# Fitting a nanobody to a trypanosome peptidase inhibitor

Greasy side chains gain from being buried, while polar ones need partners to replace the water they lose. A binder must satisfy both on the inhibitor of cysteine peptidase from Trypanozoon, where aromatic rings lie among threonines and charged groups. The structures here come from modelling, and every effect on binding is predicted from them, not measured.

The target: MSHNLFTEEDNNKTIRMVIGETFTIELKSNPTTGYTWLRSGLAGTELSDCTFAIQSKFNNRAPHDNHKNHRRLLVGAGGTMVLEVKALKPGKHTLSLAYGRPWVGFNAAAKRYNIHVEATA

The starting nanobody: QVQLQESGGGLVQAGGSLRLSCAASGSISIIFSMGWYRQAPGKQRELVAHSTSDGTIDYADSVKGRFTISRDNAKNTVYLQMNSLKPEDTAVYYCNAFLLDRSNYLRFYWGQGTQVTVSS

Backbone model:
């Protein structure tokens, strides 16, 4: 029933989870432009703090994942940033992300993504 | 593992020039951007210049027209040509790179820094 995978369509959703559980966020990304998903309140490309432990990977688009228009993507030009997220503290927390260049910073980035987490021990 | 190694720092008179180099090595799949930051004593680290693989180059306003960033992609190396140096350019200069390692981790890496001192 419950899925641990979230995408752009889940922006601003609230989820409930137990501390220590993980969920995955998949967001479109093209790091060849210098853009990536940045986290509010953290420097550079840091994503983890005392509230959330986050690992990030980047997947190039595979041909079988999008049969339409897959030939229009350059190898290494675009893909999916995959965030594996673990809640570390109980209570209500918001994971706030923005799509921007790390050297410009979070506050200047217009494209936003939020997940509201209600974590129980 | 990925390592960034800076070189080319030193002591120079105002009005002089230096060229910094930084080579990235290790378990690298794709480098998306490389650049330079600097940190003077008692100040926060600030952007100097950044070059992305799509050809975009960004400079801090304080260095535009005096500094030029360039890359040698075959050597995974970024350069910073610093001309018309001022005492205000005195800082530790740090190389950085935004890259995908061979385990598909996407991370921002930092070098250890190289000192640039501009005397009046």
């Amino acid at each position: 029933m419950s899925h641990n995978l979230f995408t752009e369509e889940d922006n601003n959703k609230t989820i409930r989870m137990v501390i220590g559980e993980t969920f995955t966020i998949e967001l479109k990304s093209n790091p060849t432009t210098g853009y990536t998903w940045l986290r509010s309140g953290l420097a550079g490309t840091e994503l983890s703090d005392c509230t959330f432990a986050i690992q990030s990977k980047f997947n190039n688009r595979a041909p079988h994942d999008n049969h339409k228009n897959h030939r229009r993507l350059l190898v290494g030009a675009g893909g999916t940033m995959v965030l594996e997220v673990k809640a570390l503290k109980p209570g209500k927390h918001t994971l706030s992300l923005a799509y921007g260049r790390p050297w410009v910073g979070f506050n200047a980035a217009a494209k936003r993504y939020n997940i509201h987490v209600e974590a129980t021990a | 593992q990925v390592q960034l190694q800076e070189s080319g720092g030193g002591l120079v008179q105002a009005g002089g020039s230096l060229r910094l180099s930084c080579a990235a090595s290790g378990s690298i799949s794709i480098i998306f951007s490389m650049g330079w930051y600097r940190q003077a004593p008692g100040k926060q680290r600030e952007l100097v210049a950044h070059s992305t693989s799509d050809g975009t180059i960004d400079y801090a306003d304080s260095v535009k027209g005096r500094f030029t960033i360039s890359r040698d992609n075959a050597k995974n190396t970024v350069y910073l040509q610093m001309n018309s140096l001022k005492p205000e350019d005195t800082a530790v200069y740090y190389c950085n790179a935004f890259l995908l390692d061979r385990s598909n981790y996407l991370r921002f890496y930092w070098g250890q820094g190289t000192q640039v001192t501009v005397s009046s």

Numbering runs sequentially along each chain, without an antibody scheme. Every swap is made in the binder, on the best design so far, called the working design.

## 1. S53D and S103G

Binder S53 in CDR2 grazes target T32, and S103 in CDR3 grazes target K57. How well is the binder predicted to hold after both swaps?

About as well as before, so neither is kept. D53 rests against target T32, but the closer contact brings no apparent gain.

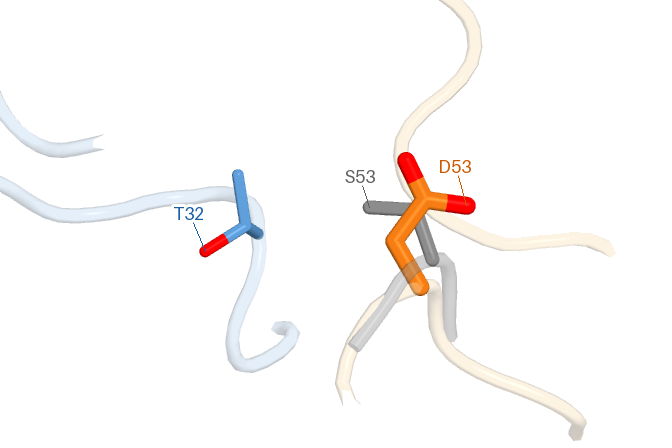
S53D beside target T32, with the old side chain gray, the new one orange and target residues blue. Each close-up shows one of several predicted models, with close polar atoms joined by dashes; the discussion ignores those that don't recur across predictions.

## 2. S53L

Is binding expected to be worse if leucine replaces that same lightly touching serine?

No, it's better, and this becomes the working design. L53 lies against target T32 and V75, probably burying nonpolar surface that serine and aspartate cannot offer.

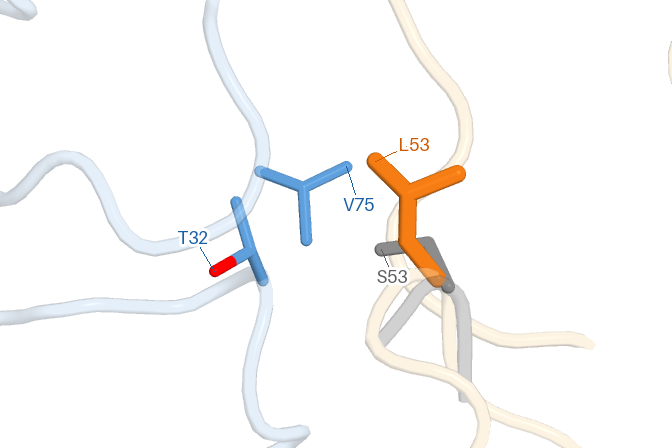
S53L with target T32 and V75.

## 3. F32S, L53Q and F108Y

Binder F32 in CDR1 covers target P31, T32, F58 and L73. Binder L53 meets target T32 and V75, and F108 in CDR3 meets target T45 and P102. What is the predicted outcome?

A reduction. Y108 keeps its partners, while S32 and Q53 trade nonpolar contacts for hydrogen bonds to the target backbone. These may be poor compensation, though no swap is isolated.

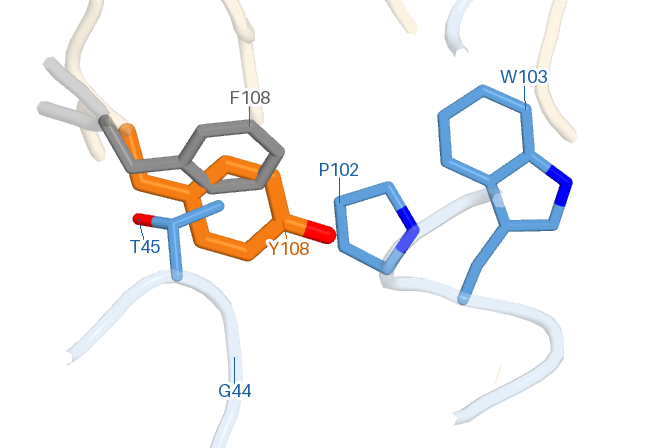
F108Y with target T45, P102 and W103.

## 4. L53A, S103G and N104G

Binder L53 touches target T32 and V75, S103 skims target K57, and N104 pairs backbones with target F58. Which way does computed binding move?

Downward. Glycine preserves the backbone bond, but A53 falls short of target V75, making the shortened leucine a plausible cause.

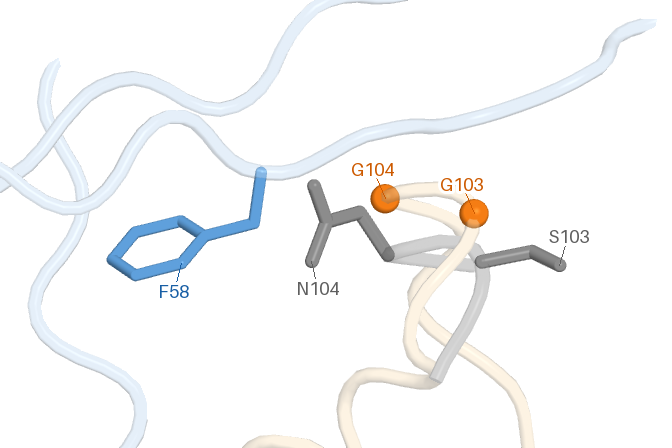
N104G and S103G near target F58.

## 5. I30R, T52G and Y105R

Binder I30 contacts target L73, and T52 contacts target T33 and W103. Binder Y105 lies along target Q55 and K57, hydrogen-bonding to the glutamine. How does the binder fare in the model?

Far less well. All three replacements only brush the target. Lost packing probably matters, and R105 also brings positive charge near the target's lysine.

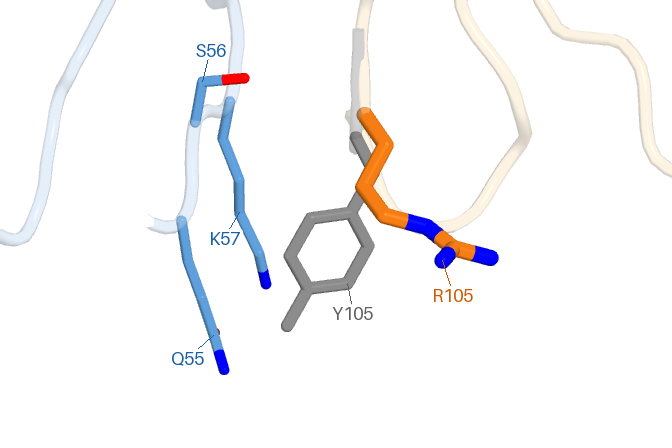
Y105R with target Q55, S56 and K57.

## 6. F98L and F108H

In CDR3, F98 sits on target P31 and T36, and F108 on target T45 and P102. Is predicted binding worse without these phenyl rings?

No, it's better, and both swaps are carried forward. The contacts survive, L98 adds target G34, and binder framework residues Y37 and W110 engage target W103 and T45, respectively. Smaller side chains may let the surfaces settle closer, but the credit cannot be divided.

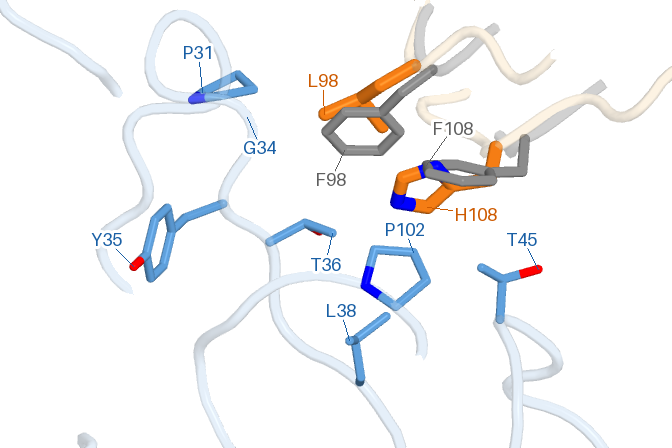
F98L and F108H with target P31, G34, T36, T45 and P102.

## 7. T52S and N104G

Binder T52 touches target T33, while N104 bonds to the backbone of target F58 through both main chain and side chain. What does the model make of trimming them?

No meaningful shift, so the working design stays. S52 keeps its contact and G104 the main-chain bond, suggesting that the asparagine side chain is dispensable.

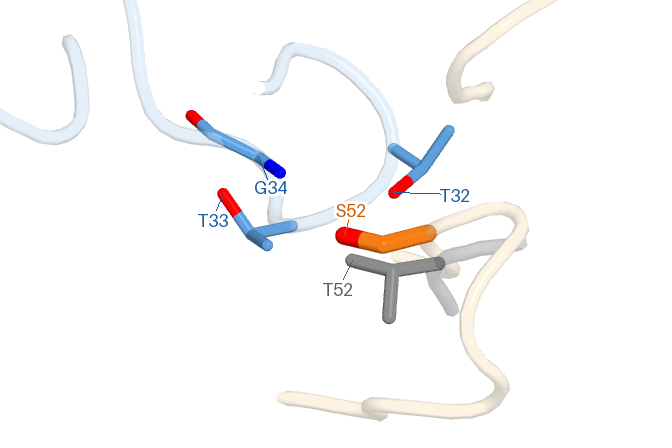
T52S with target T32, T33 and G34.

## 8. I57L

Binder I57 in CDR2 has no lasting contact with the target. In which direction does leucine move predicted binding?

Neither, and the swap is set aside. L57 also stays clear of the target, which likely explains the indifference.

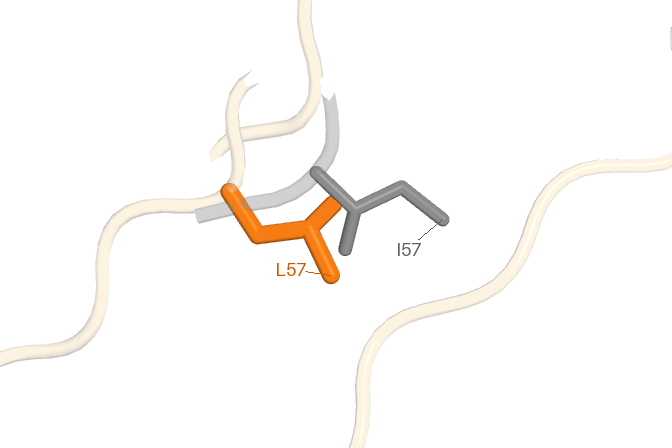
I57L, with no target residue near enough to draw.

## 9. F32W, S33Q and Y105F

Binder F32 covers target P31, T32 and F58, S33 has no regular partner, and Y105 engages target Q55 and K57. How well is this variant expected to bind?

Far less well. No reliable binding arrangement emerges, so contacts cannot explain it. Crowding from two enlarged CDR1 residues is one possibility.

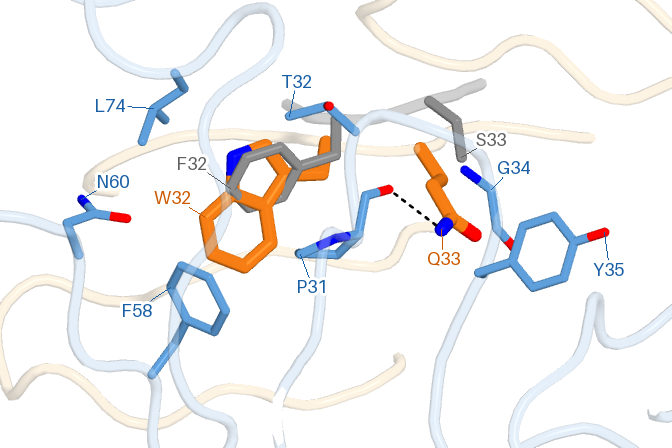
F32W and S33Q near target P31, T32, G34 and F58.

## 10. L106V

Binder L106 in CDR3 pairs backbones with target S56 and leans on target F58 and M81. Is valine predicted to be worse?

Yes, worse. The backbone pairing remains, but both side-chain contacts vanish. Valine is just as nonpolar in character, so reach seems to be what it lacks.

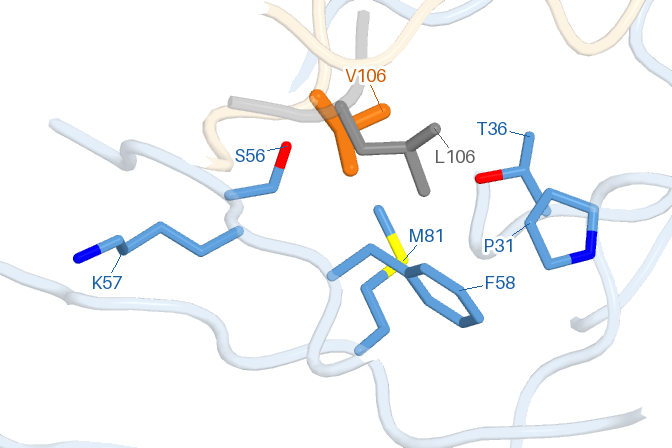
L106V with target S56, F58 and M81.

## 11. T52V and L106V

Binder T52 rests on target T33, and L106 on target F58 and M81. What is the computed outcome when both become valine?

A large reduction. V106 again loses its packing, while V52 adds target G34 and W103. The drop exceeds that of L106V alone, so T52V appears costly here, which its extra contacts do not explain.

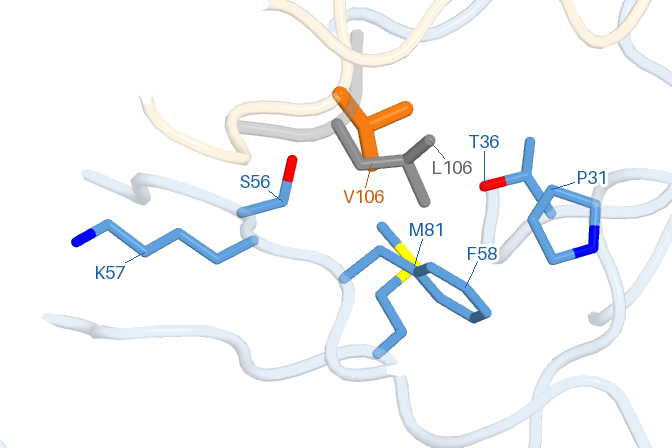
L106V in the double swap, with target S56, F58 and M81.

## 12. L98D, L100F and Y105Q

Binder L98 fits against target P31, G34 and T36, L100 skims target F58, and Y105 lines target Q55 and K57. Where does predicted binding go?

Sharply downward. The binder shifts position, and although F100 meets target P31 and F58, D98 and Q105 make only glancing contact. A charge in leucine's largely nonpolar niche is one likely cost.

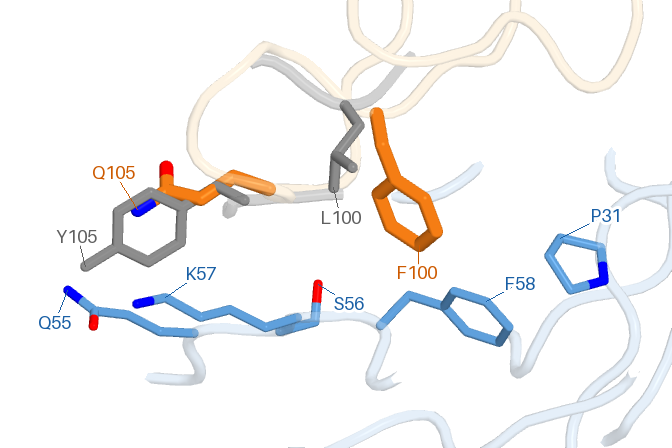
Y105Q and L100F with target P31, Q55, K57 and F58.

## 13. D58H

Binder D58 in CDR2 forms a salt bridge with target R101. How well does the modelled binder hold with histidine there?

About as well as before, and the swap is not kept. H58 hydrogen-bonds to target R101 and touches target W103, perhaps offsetting the lost charge pair.

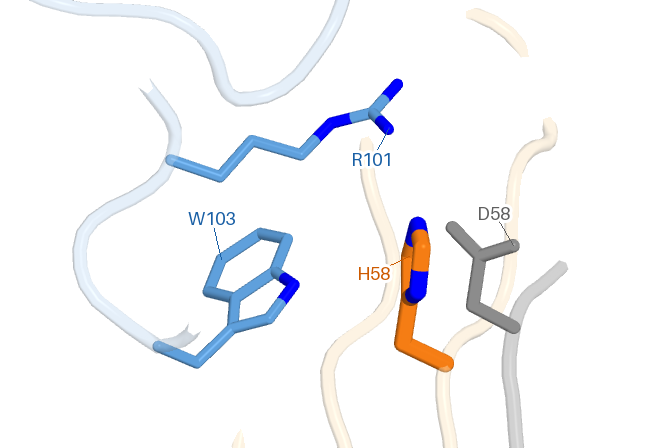
D58H with target R101 and W103.

## 14. L53Q, N104L and L106R

Binder L53 contacts target T32, N104 bonds to target F58's backbone, and L106 engages target S56, F58 and M81. Is this variant expected to be worse?

Yes, far worse, with no dependable complex to inspect. Arginine plausibly suits the greasy patch under binder position 106 poorly, but any of the swaps could contribute.

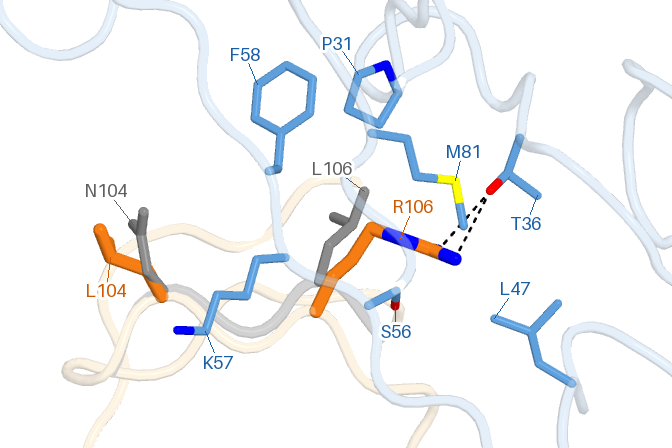
L106R and N104L near target S56, K57, F58 and M81.

## 15. I30M and D58V

Binder I30 now has no persistent partner, while D58 pairs with target R101. What outcome is predicted?

No meaningful shift, so the working design stands. M30 stays out of contact, and V58 exchanges the salt bridge for packing on target W103. The charge again seems replaceable.

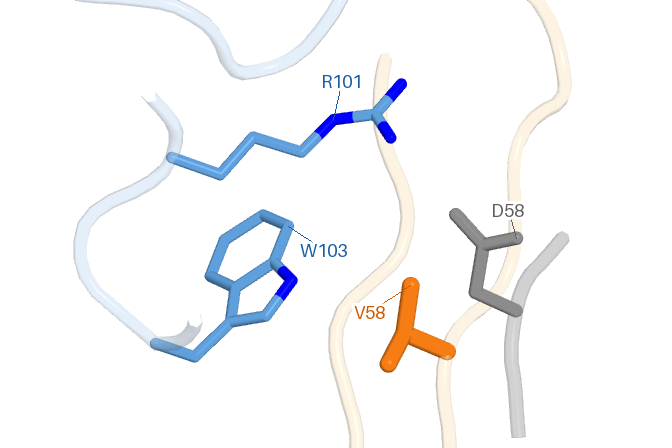
D58V with target R101 and W103.

## 16. S33A, I57L and N104G

Binder S33 and I57 lack regular contacts, and N104 bonds to target F58's backbone. Which way does computed binding move?

Upward, and all three swaps are kept. A33 brushes target G34, G104 retains the backbone pairing, and binder Y37 gains a hydrogen bond to target P102's backbone. Earlier results for the other two swaps make S33A a tempting explanation, but it is never tested alone.

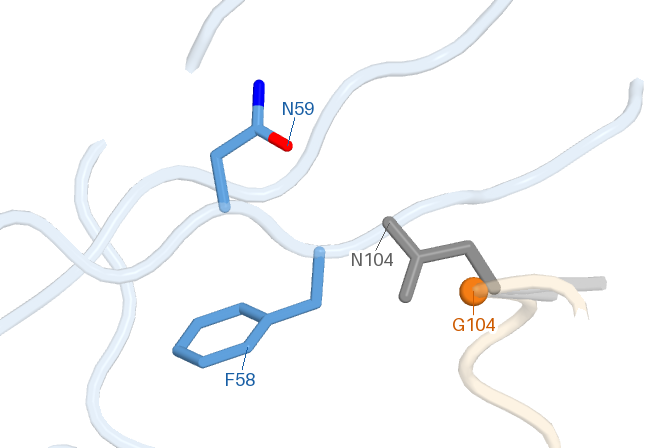
N104G with target F58 and N59.

## What this target wants

The best design carries S33A, S53L, I57L, F98L, N104G and F108H, and is predicted to bind far better than the start.

Its sequence: QVQLQESGGGLVQAGGSLRLSCAASGSISIIFAMGWYRQAPGKQRELVAHSTLDGTLDYADSVKGRFTISRDNAKNTVYLQMNSLKPEDTAVYYCNALLLDRSGYLRHYWGQGTQVTVSS

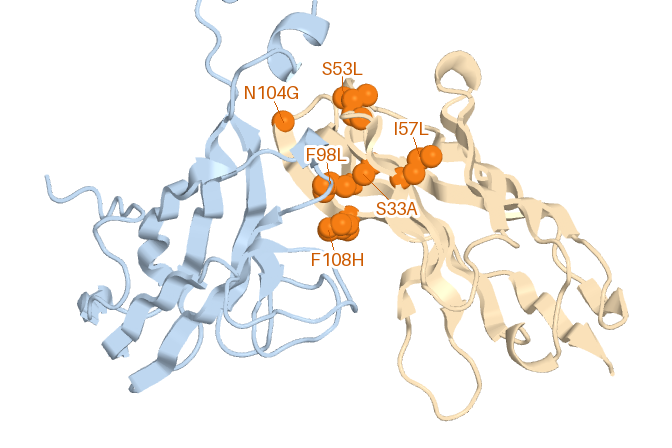
The final complex, with the target pale blue, the binder pale orange and side chains changed from the start as orange spheres.

The predictions favor well-fitted nonpolar side chains around target P31, T32 and F58. The clearest cases are leucines at binder positions 53 and 106, supported by F32 and L98. Binder residues 104 and 106 pair with the target's strand through their backbones, so glycine suffices at 104. Binder Y105 lies along that strand, and every design replacing it fares far worse in the model, though always with other swaps.

Around target T45, P102 and W103, the predictions favor the arrangement of binder H108, Y37 and W110, whose rings combine packing with hydrogen bonds. They also favor small residues at binder positions 33 and 52, alanine at the first and threonine or serine at the second, while 57 and 58 tolerate change. They argue against shortening L106, enlarging the CDR1 residues, or trading fitted nonpolar contacts for polar or charged groups.